# Editing a Minibinder Against a Copper-Containing Nitrite Reductase

The target was a copper-containing nitrite reductase from Flavobacteriaceae, possibly a single domain of it.

Target sequence: MKYLFVLLFIAFNLYSFSIEFESKNTPHYFPISQEKDLKKSIKDGQAVYSGFCMRCHLSEGEGVEGIYPPLANSNWLSEKRMESIKSVKYGLKGEIEVNGKTYNNYMASMGLTDREVADVMNYIMNNFGNEDRDISQVTLKEVLKLSKE

Starting binder: MKEELKKEVKEIQDRLDEIHDKILGKLKPGDEELQELTNKLAQLFADFFRMSKNNASDEKIEKTVEEARSLIEEAEEVVSQ

A model of the two together, with the target as the first chain:
């Protein structure tokens, strides 16, 4: 009987690997875009968020009232998509209003690559209560086209 | 990475987190000095993350630790005012 549990454990790991492998094989190679699968982008974006964003916006995207705007259920993220992506790519200064509250702190650019900007934006837009919205994937091409102004 | 340096990195990251919390407890909208300190802290946290991700050399890590010590001293002076 002890070998039955070992075999079940091995089979479970092989099954889990097969599911992950099949998911990773979803076509990403479109003729004009090397765009990443969305689930992969969100996962990679979570790592970016943990390293660059979480200390200020916190683990649930709640921010700090009056200091760091919330990313959770943020009307600014949904209404100001391009400005949101630009703020991650270039930083943000100036007054904004998020969920009825004013924020006027400076957010420095963290030196993210355009791939990392797209990935972290996909994580943010698909977490913290934002996932129920019809939000299109942020693509590397979209980030590359942005200018500072 | 050397064991002593791993311990030092952990200690310095904990100190960075502590000083960040102190700054947040004092920071008010429009305080450019404290806001600049939070931006410098965020950059250091990002630097440690990238160095871990990229397996940076011990020399690079040691340099970043010294930068963190200098920033902590600056920030402690500012928050104690």
């Amino acid at each position: 009987m002890k070998y039955l549990f070992v075999l079940l454990f091995i089979a479970f790991n092989l099954y889990s690997f097969s599911i992950e492998f099949e998911s990773k094989n979803t076509p990403h190679y479109f003729p004009i875009s090397q765009e990443k699968d969305l689930k992969k982008s969100i996962k990679d974006g979570q790592a970016v968020y943990s390293g660059f964003c979480m200390r200020c916006h916190l683990s649930e995207g709640e921010g700090v009232e009056g200091i760091y705007p919330p990313l959770a259920n943020s009307n600014w993220l949904s209404e100001k998509r391009m400005e949101s992506i630009k703020s991650v790519k270039y930083g943000l200064k100036g007054e904004i209003e998020v969920n009825g509250k004013t924020y006027n702190n400076y957010m420095a650019s963290m030196g993210l690559t355009d791939r990392e900007v797209a990935d972290v934006m996909n994580y943010i837009m698909n977490n913290f209560g934002n996932e129920d919205r019809d939000i299109s994937q942020v693509t590397l091409k979209e980030v590359l086209k942005l200018s500072k102004e | 990475m050397k064991e002593e340096l791993k311990k030092e990195v952990k200690e310095i990251q904990d100190r960075l987190d502590e000083i960040h919390d102190k700054i947040l407890g004092k920071l008010k909208p429009g305080d450019e000095e404290l806001q600049e300190l939070t931006n410098k802290l965020a950059q250091l946290f990002a630097d440690f993350f990238r160095m871990s991700k990229n397996n940076a050399s011990d020399e690079k890590i040691e340099k970043t630790v010294e930068e963190a010590r200098s920033l902590i001293e600056e920030a402690e002076e500012v928050v104690s005012q």

All structures and reported effects came from computed predictions of the interface, not from measurements.

## Gln35Phe/Asn39Met

In the binder's second helix, Gln35 packed against target Asn105 and Tyr106, and Asn39 against target Tyr106 and Ala108. The change seemed to help predicted binding greatly, and this design became the current lead.

Phe35 kept the old contacts and added target Ile67 and Tyr68, while Met39 lay against Tyr106. Binder Pro29 and Glu36 also joined the interface. Nonpolar side chains probably suited these tyrosine-bearing loops better than amides, though neither edit was tested alone.

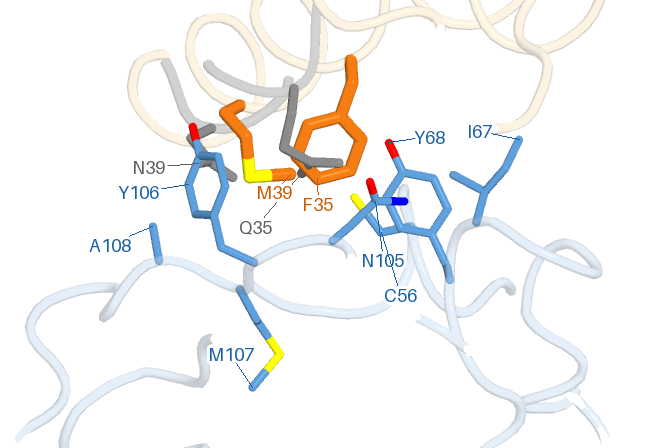
Gln35Phe/Asn39Met near target Ile67, Tyr68, Asn105 and Tyr106, with old side chains gray, new ones orange and target residues blue. The close-ups each come from a single predicted structure, whose polar contacts are dashed; the description keeps to bonds found in a majority of the models.

## Phe45Tyr/Ala46Gly

Farther along that helix, Phe45 rested on target Arg55 and Ala46 on target Phe52. Per the model, the pair probably lowered affinity, and it was dropped.

Tyr45 still met Arg55, but Gly46 only grazed target Gly51 and Phe52. Either the added hydroxyl or the missing methyl group could have been responsible.

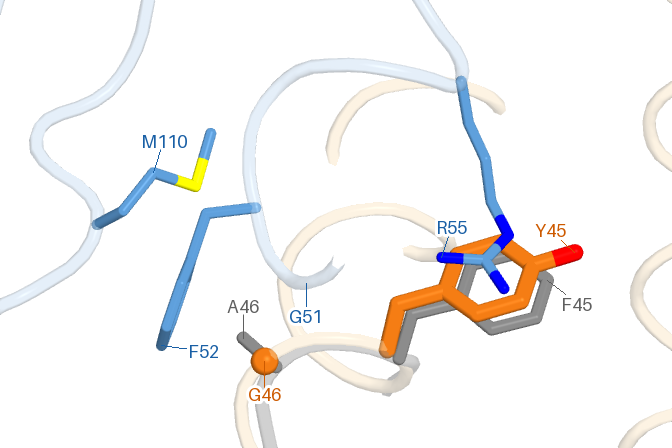
Phe45Tyr/Ala46Gly beside target Gly51, Phe52 and Arg55.

## Asp17Asn/Thr38Ser/Arg50Gln

Binder Asp17, in the first helix, formed a salt bridge with target Arg55. In the second, Thr38 hydrogen-bonded to target Tyr68 and Arg50 paired with target Glu116. Predicted binding was essentially unaffected, and the current lead stayed.

Both salt bridges disappeared, but Ser38 kept its hydrogen bond and Gln50 packed on target Phe52. Binder His20 and Asp21 made new polar contacts with Arg55, perhaps compensating.

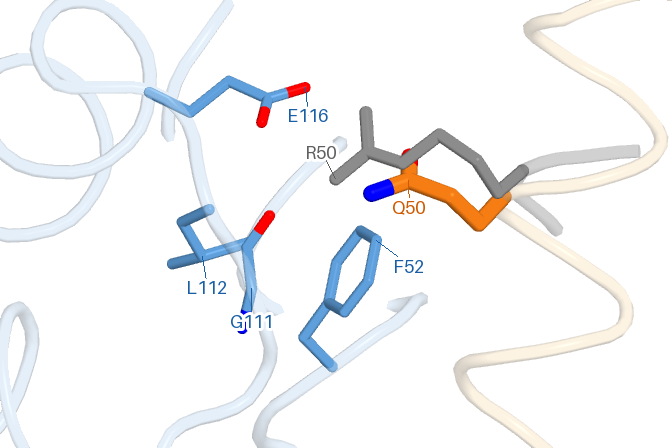
Arg50Gln with target Phe52 and Glu116.

## Phe35Leu/Arg50Asp

Binder Phe35 lay among target Ile67, Tyr68, Asn105 and Tyr106, while Arg50 paired with target Glu116. The computed verdict was sharply reduced binding, and the edits were discarded.

The model could not place this binder reliably, so its contacts were unknown. Leucine offered less surface than phenylalanine, and aspartate might have repelled Glu116.

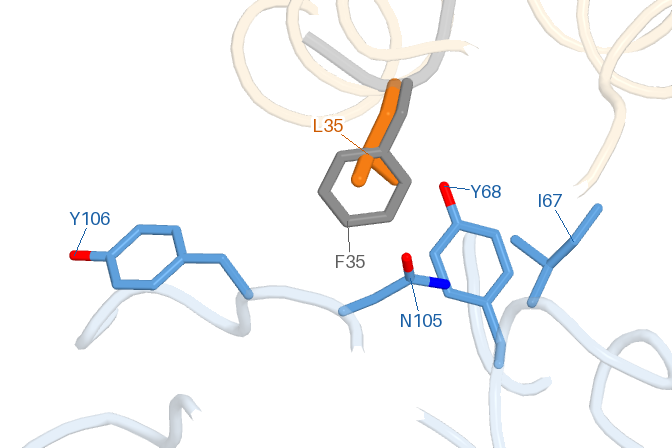
Phe35Leu with target Ile67, Tyr68, Asn105 and Tyr106.

## Met39Phe/Phe45Tyr

Binder Met39 leaned on target Tyr106, and Phe45 on target Arg55. The change seemed to hurt predicted binding badly and was not kept.

Phe39 reached target Tyr106, Met107 and Ala108, and Tyr45 remained on Arg55, so the contacts did not explain the loss. Tyr45 had now appeared in two weaker designs, making it a suspect.

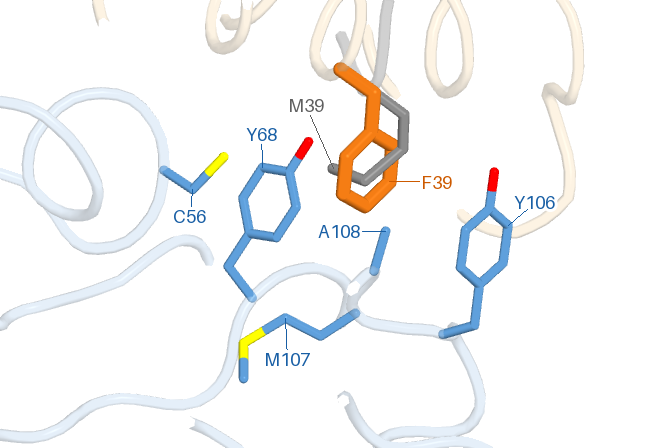
Met39Phe with target Tyr106, Met107 and Ala108.

## Leu24Val/Leu27Asp

Leu24, in the binder's first helix, brushed target Arg55, Leu58 and Tyr68. Leu27, in the following loop, packed on target Ile67 and Tyr68. Per the model, affinity probably fell steeply, and both leucines stayed.

Val24 only skimmed Arg55. Asp27 hydrogen-bonded to Tyr68 but set a charge against Ile67, which binder Phe35 no longer touched. One new hydrogen bond probably could not repay the disturbed nonpolar packing.

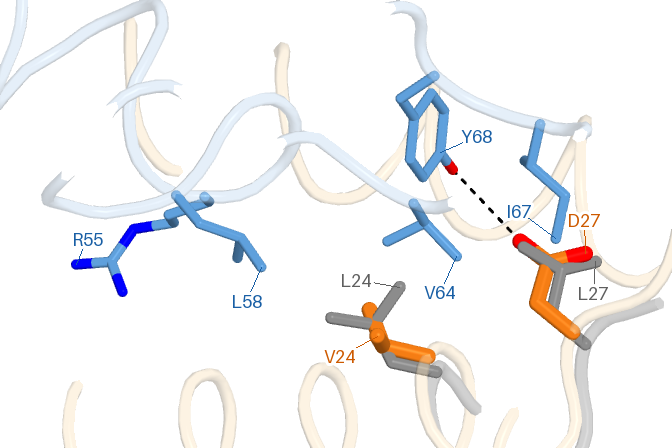
Leu24Val/Leu27Asp near target Arg55, Ile67 and Tyr68.

## Phe35Ser/Met39Phe/Phe45Val

Binder Phe35 spanned the target loops carrying Tyr68 and Tyr106, Met39 touched target Tyr106, and Phe45 covered target Arg55. Predicted binding suffered heavily, and the design was set aside.

Ser35 scarcely reached target Asn105, Phe39 packed only on target Ala108, and Val45 stayed on Arg55. Lost packing around Tyr106 was a plausible cause.

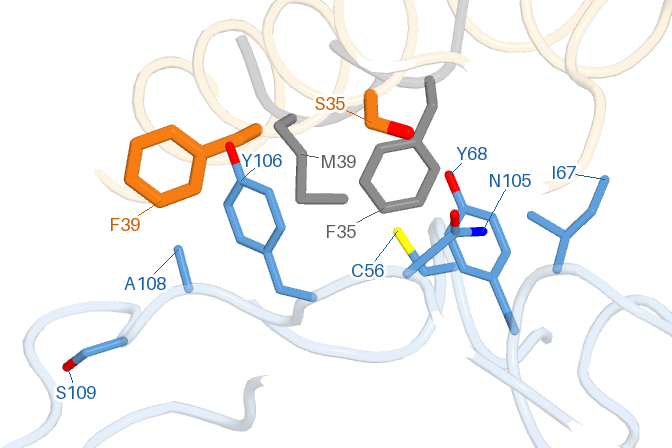
Phe35Ser/Met39Phe near target Asn105, Tyr106 and Ala108.

## Asp17Glu/Glu36Asn/Gln43Phe

Binder Asp17 paired with target Arg55. In the second helix, Glu36 packed on and hydrogen-bonded to target Tyr106, and Gln43 grazed target Met110. The computed verdict was roughly unchanged binding, so the current lead stood.

Glu17 preserved the salt bridge, Asn36 largely withdrew from Tyr106, and Phe43 packed on target Ala108 and Met110. Gain and loss may have cancelled.

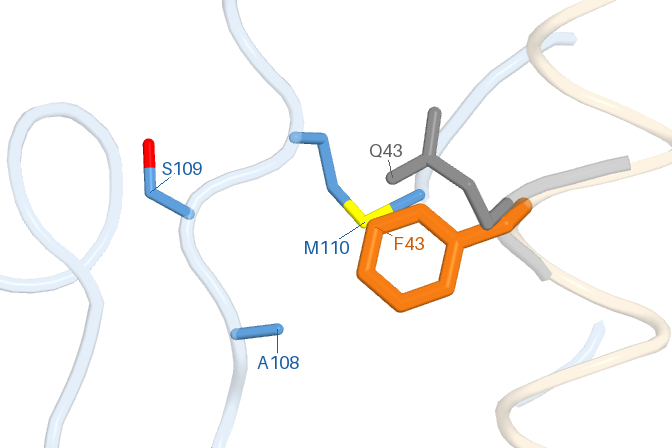
Gln43Phe with target Ala108 and Met110.

## Phe35Tyr/Met39Phe

Binder Phe35 and Met39 both packed on target Tyr106, with Phe35 also meeting target Ile67, Tyr68 and Asn105. The change seemed to hurt predicted binding and was not adopted.

Tyr35 hydrogen-bonded to the Tyr106 backbone instead of packing on that residue, and Phe39 spread to target Met107 and Ala108. Binder Glu36 lost its hold on Tyr106, suggesting that the bulkier pair displaced a useful neighbor.

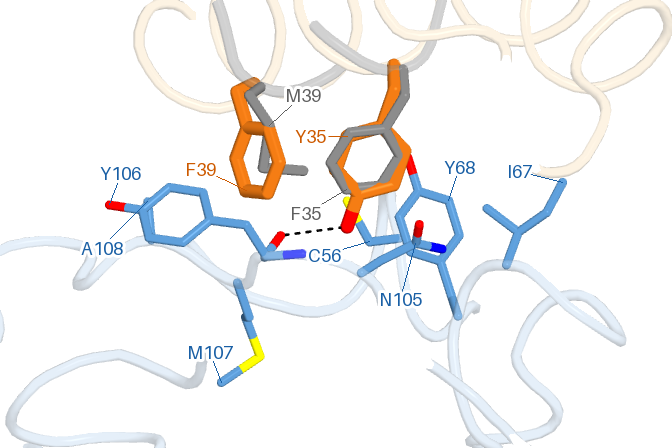
Phe35Tyr/Met39Phe near target Tyr68, Tyr106, Met107 and Ala108.

## Phe35Trp/Glu36Val

Binder Phe35 bridged the two target loops, and adjacent Glu36 hydrogen-bonded to target Tyr106. Per the model, these edits probably lowered affinity, and neither was retained.

Trp35 kept the ring's partners and added a hydrogen bond to the Tyr106 backbone, while Val36 made only slight contact. Binder Pro29 left target Gly66 and Ile67, and Thr38 lost its bond to target Tyr68. The larger ring may have pushed its surroundings out of place.

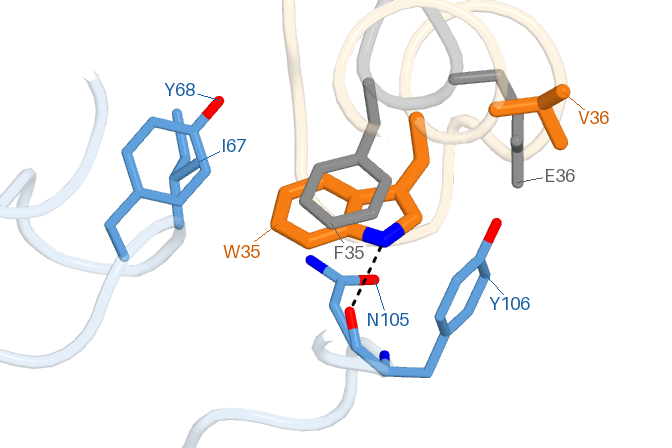
Phe35Trp/Glu36Val with target Ile67, Tyr68 and Tyr106.

## Phe35Ile/Ala46Asn

Binder Phe35 touched target Ile67, Tyr68, Asn105 and Tyr106, and Ala46 faced target Phe52. Predicted binding suffered severely, leaving the current lead in place.

Ile35 reached neither tyrosine, and Asn46 put a polar amide against Phe52. A branched aliphatic chain was probably a poor stand-in for a flat ring, although Asn46 could have shared the blame.

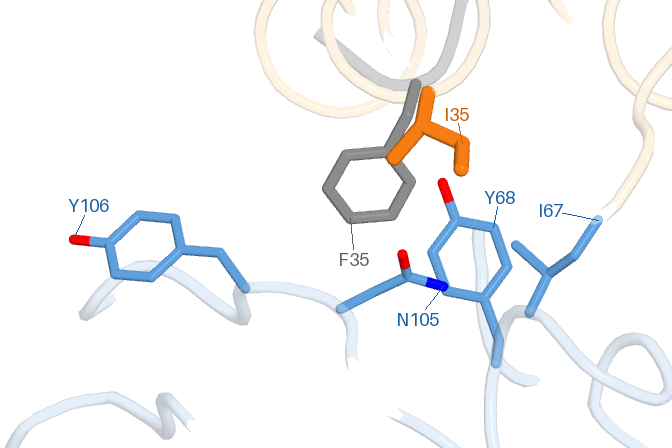
Phe35Ile with target Ile67, Tyr68, Asn105 and Tyr106.

## Leu24Met/Met39Ala

Binder Leu24 lightly touched target Arg55, Leu58 and Tyr68, while Met39 packed on target Tyr106. The computed verdict was greatly reduced binding, and the pair was dropped.

Met24 settled on Tyr68, but Ala39 hardly reached Tyr106. The shortened side chain at 39 was the likelier cause.

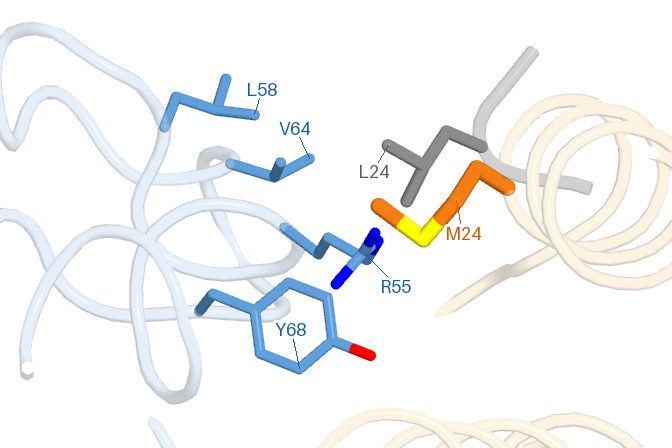
Leu24Met near target Arg55, Leu58 and Tyr68.

## His20Asn/Thr38Ser

His20, in the binder's first helix, packed on target Arg55, and Thr38 hydrogen-bonded to target Tyr68. The change seemed to help predicted binding, and this design became the current lead.

Asn20 kept the packing and added a hydrogen bond to the Arg55 backbone, while Ser38 preserved the bond to Tyr68. Binder Leu24, Met39 and Arg50 gained contacts with target Val64, Ala108 and Gly111, respectively. The compact amide may have allowed a closer fit, though its effect was not isolated.

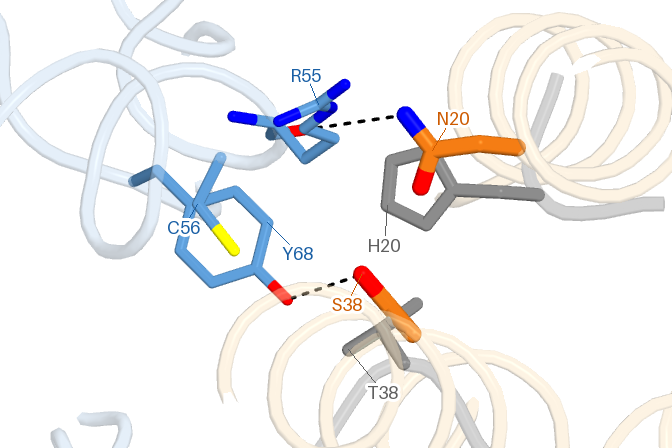
His20Asn/Thr38Ser with target Arg55 and Tyr68.

## Ala46Leu/Arg50Trp

Binder Ala46 and Arg50 both touched target Phe52. Arg50 also hydrogen-bonded to the target's Gly111 backbone and paired with its Glu116. Per the model, affinity probably dropped sharply, and the edits were discarded.

Both replacements packed on Phe52, but Trp50 traded arginine's polar links for a hydrogen bond to the target's Met110 backbone. Binder Asn20, Met39 and Phe49 each lost packing, suggesting that the added bulk pried the surfaces apart.

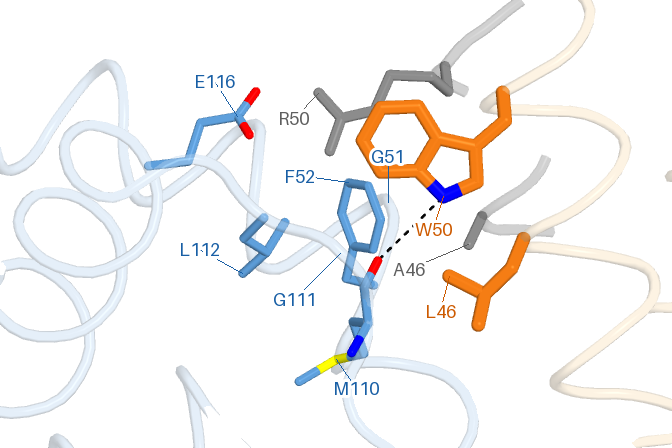
Ala46Leu/Arg50Trp near target Phe52, Met110 and Glu116.

## Phe35Tyr/Glu36Phe/Arg50Phe

Binder Phe35 and Glu36 shared target Tyr106, while Arg50 engaged target Phe52, Gly111 and Glu116. Predicted binding suffered greatly, so the current lead remained.

Tyr35 again bonded to the Tyr106 backbone, but neither new phenylalanine found a stable partner, and binder Met39 left Tyr106. Polar contacts had apparently been surrendered for rings that buried little.

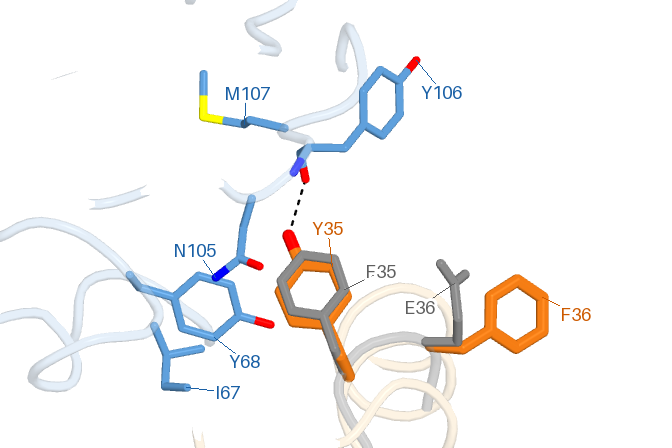
Phe35Tyr/Glu36Phe near target Tyr68, Asn105 and Tyr106.

## Lys2Ser/Gln43Leu/Ala46Gly

Lys2, at the binder's N-terminus, had no lasting target contact. Gln43 grazed target Met110, and Ala46 packed on target Phe52. The computed verdict was improved binding, and all three edits were kept.

Ser2 stayed clear of the target, Leu43 packed on Met110, and Gly46 only brushed target Gly51 and Phe52. Leucine against methionine was the most plausible gain. Glycine was evidently tolerated here, which cast further suspicion on Tyr45 in their earlier pairing.

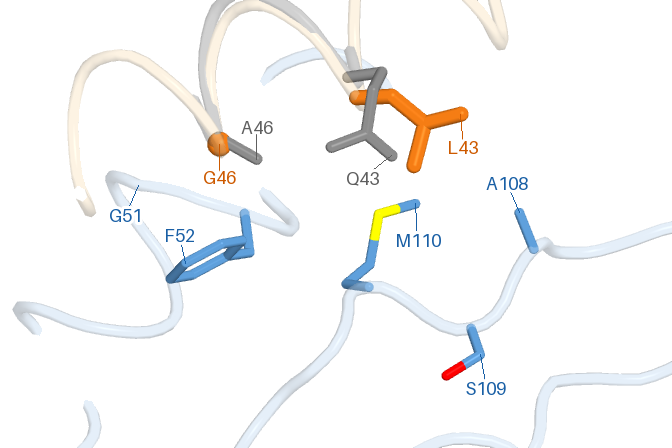
Gln43Leu/Ala46Gly near target Gly51, Phe52 and Met110.

## What the Target Wants

The best design carried Lys2Ser/His20Asn/Gln35Phe/Thr38Ser/Asn39Met/Gln43Leu/Ala46Gly, and its confidently modelled interface was predicted to bind far better than the starting one.

Final binder: MSEELKKEVKEIQDRLDEINDKILGKLKPGDEELFELSMKLALLFGDFFRMSKNNASDEKIEKTVEEARSLIEEAEEVVSQ

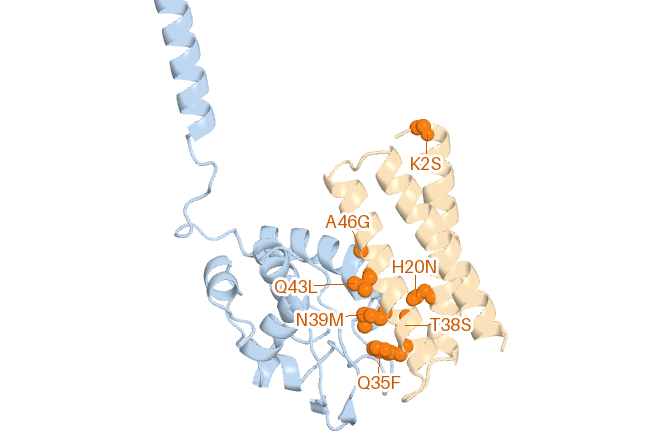
The final complex, with the target pale blue, the binder pale orange and side chains that differ from the start as orange spheres.

The predictions favored nonpolar cover for the target's loops: binder Phe35 between Tyr68 and Tyr106, Met39 on Tyr106 and Ala108, and Leu43 on Met110. Binder Leu24, Leu27 and Pro29 covered the target stretch from Val64 to Tyr68. Along the target's helix, they favored binder Phe45 on Arg55 and a small residue at 46, with the unvaried Phe49 on Phe52.

Polar binder residues completed the interface: Asp17 and Asn20 at target Arg55, Glu36 at target Tyr106, a hydroxyl at 38 for target Tyr68, and Arg50 and Lys53 at target Glu116. Conservative edits at 17, asparagine at 36 and glutamine at 50 appeared tolerable.

The predictions disfavored designs that replaced Phe35, Met39 or Phe45, put a charge at 27, enlarged 46, or placed an acid or a ring at 50. Because edits always came in groups, these cautions remained inferences about any single position.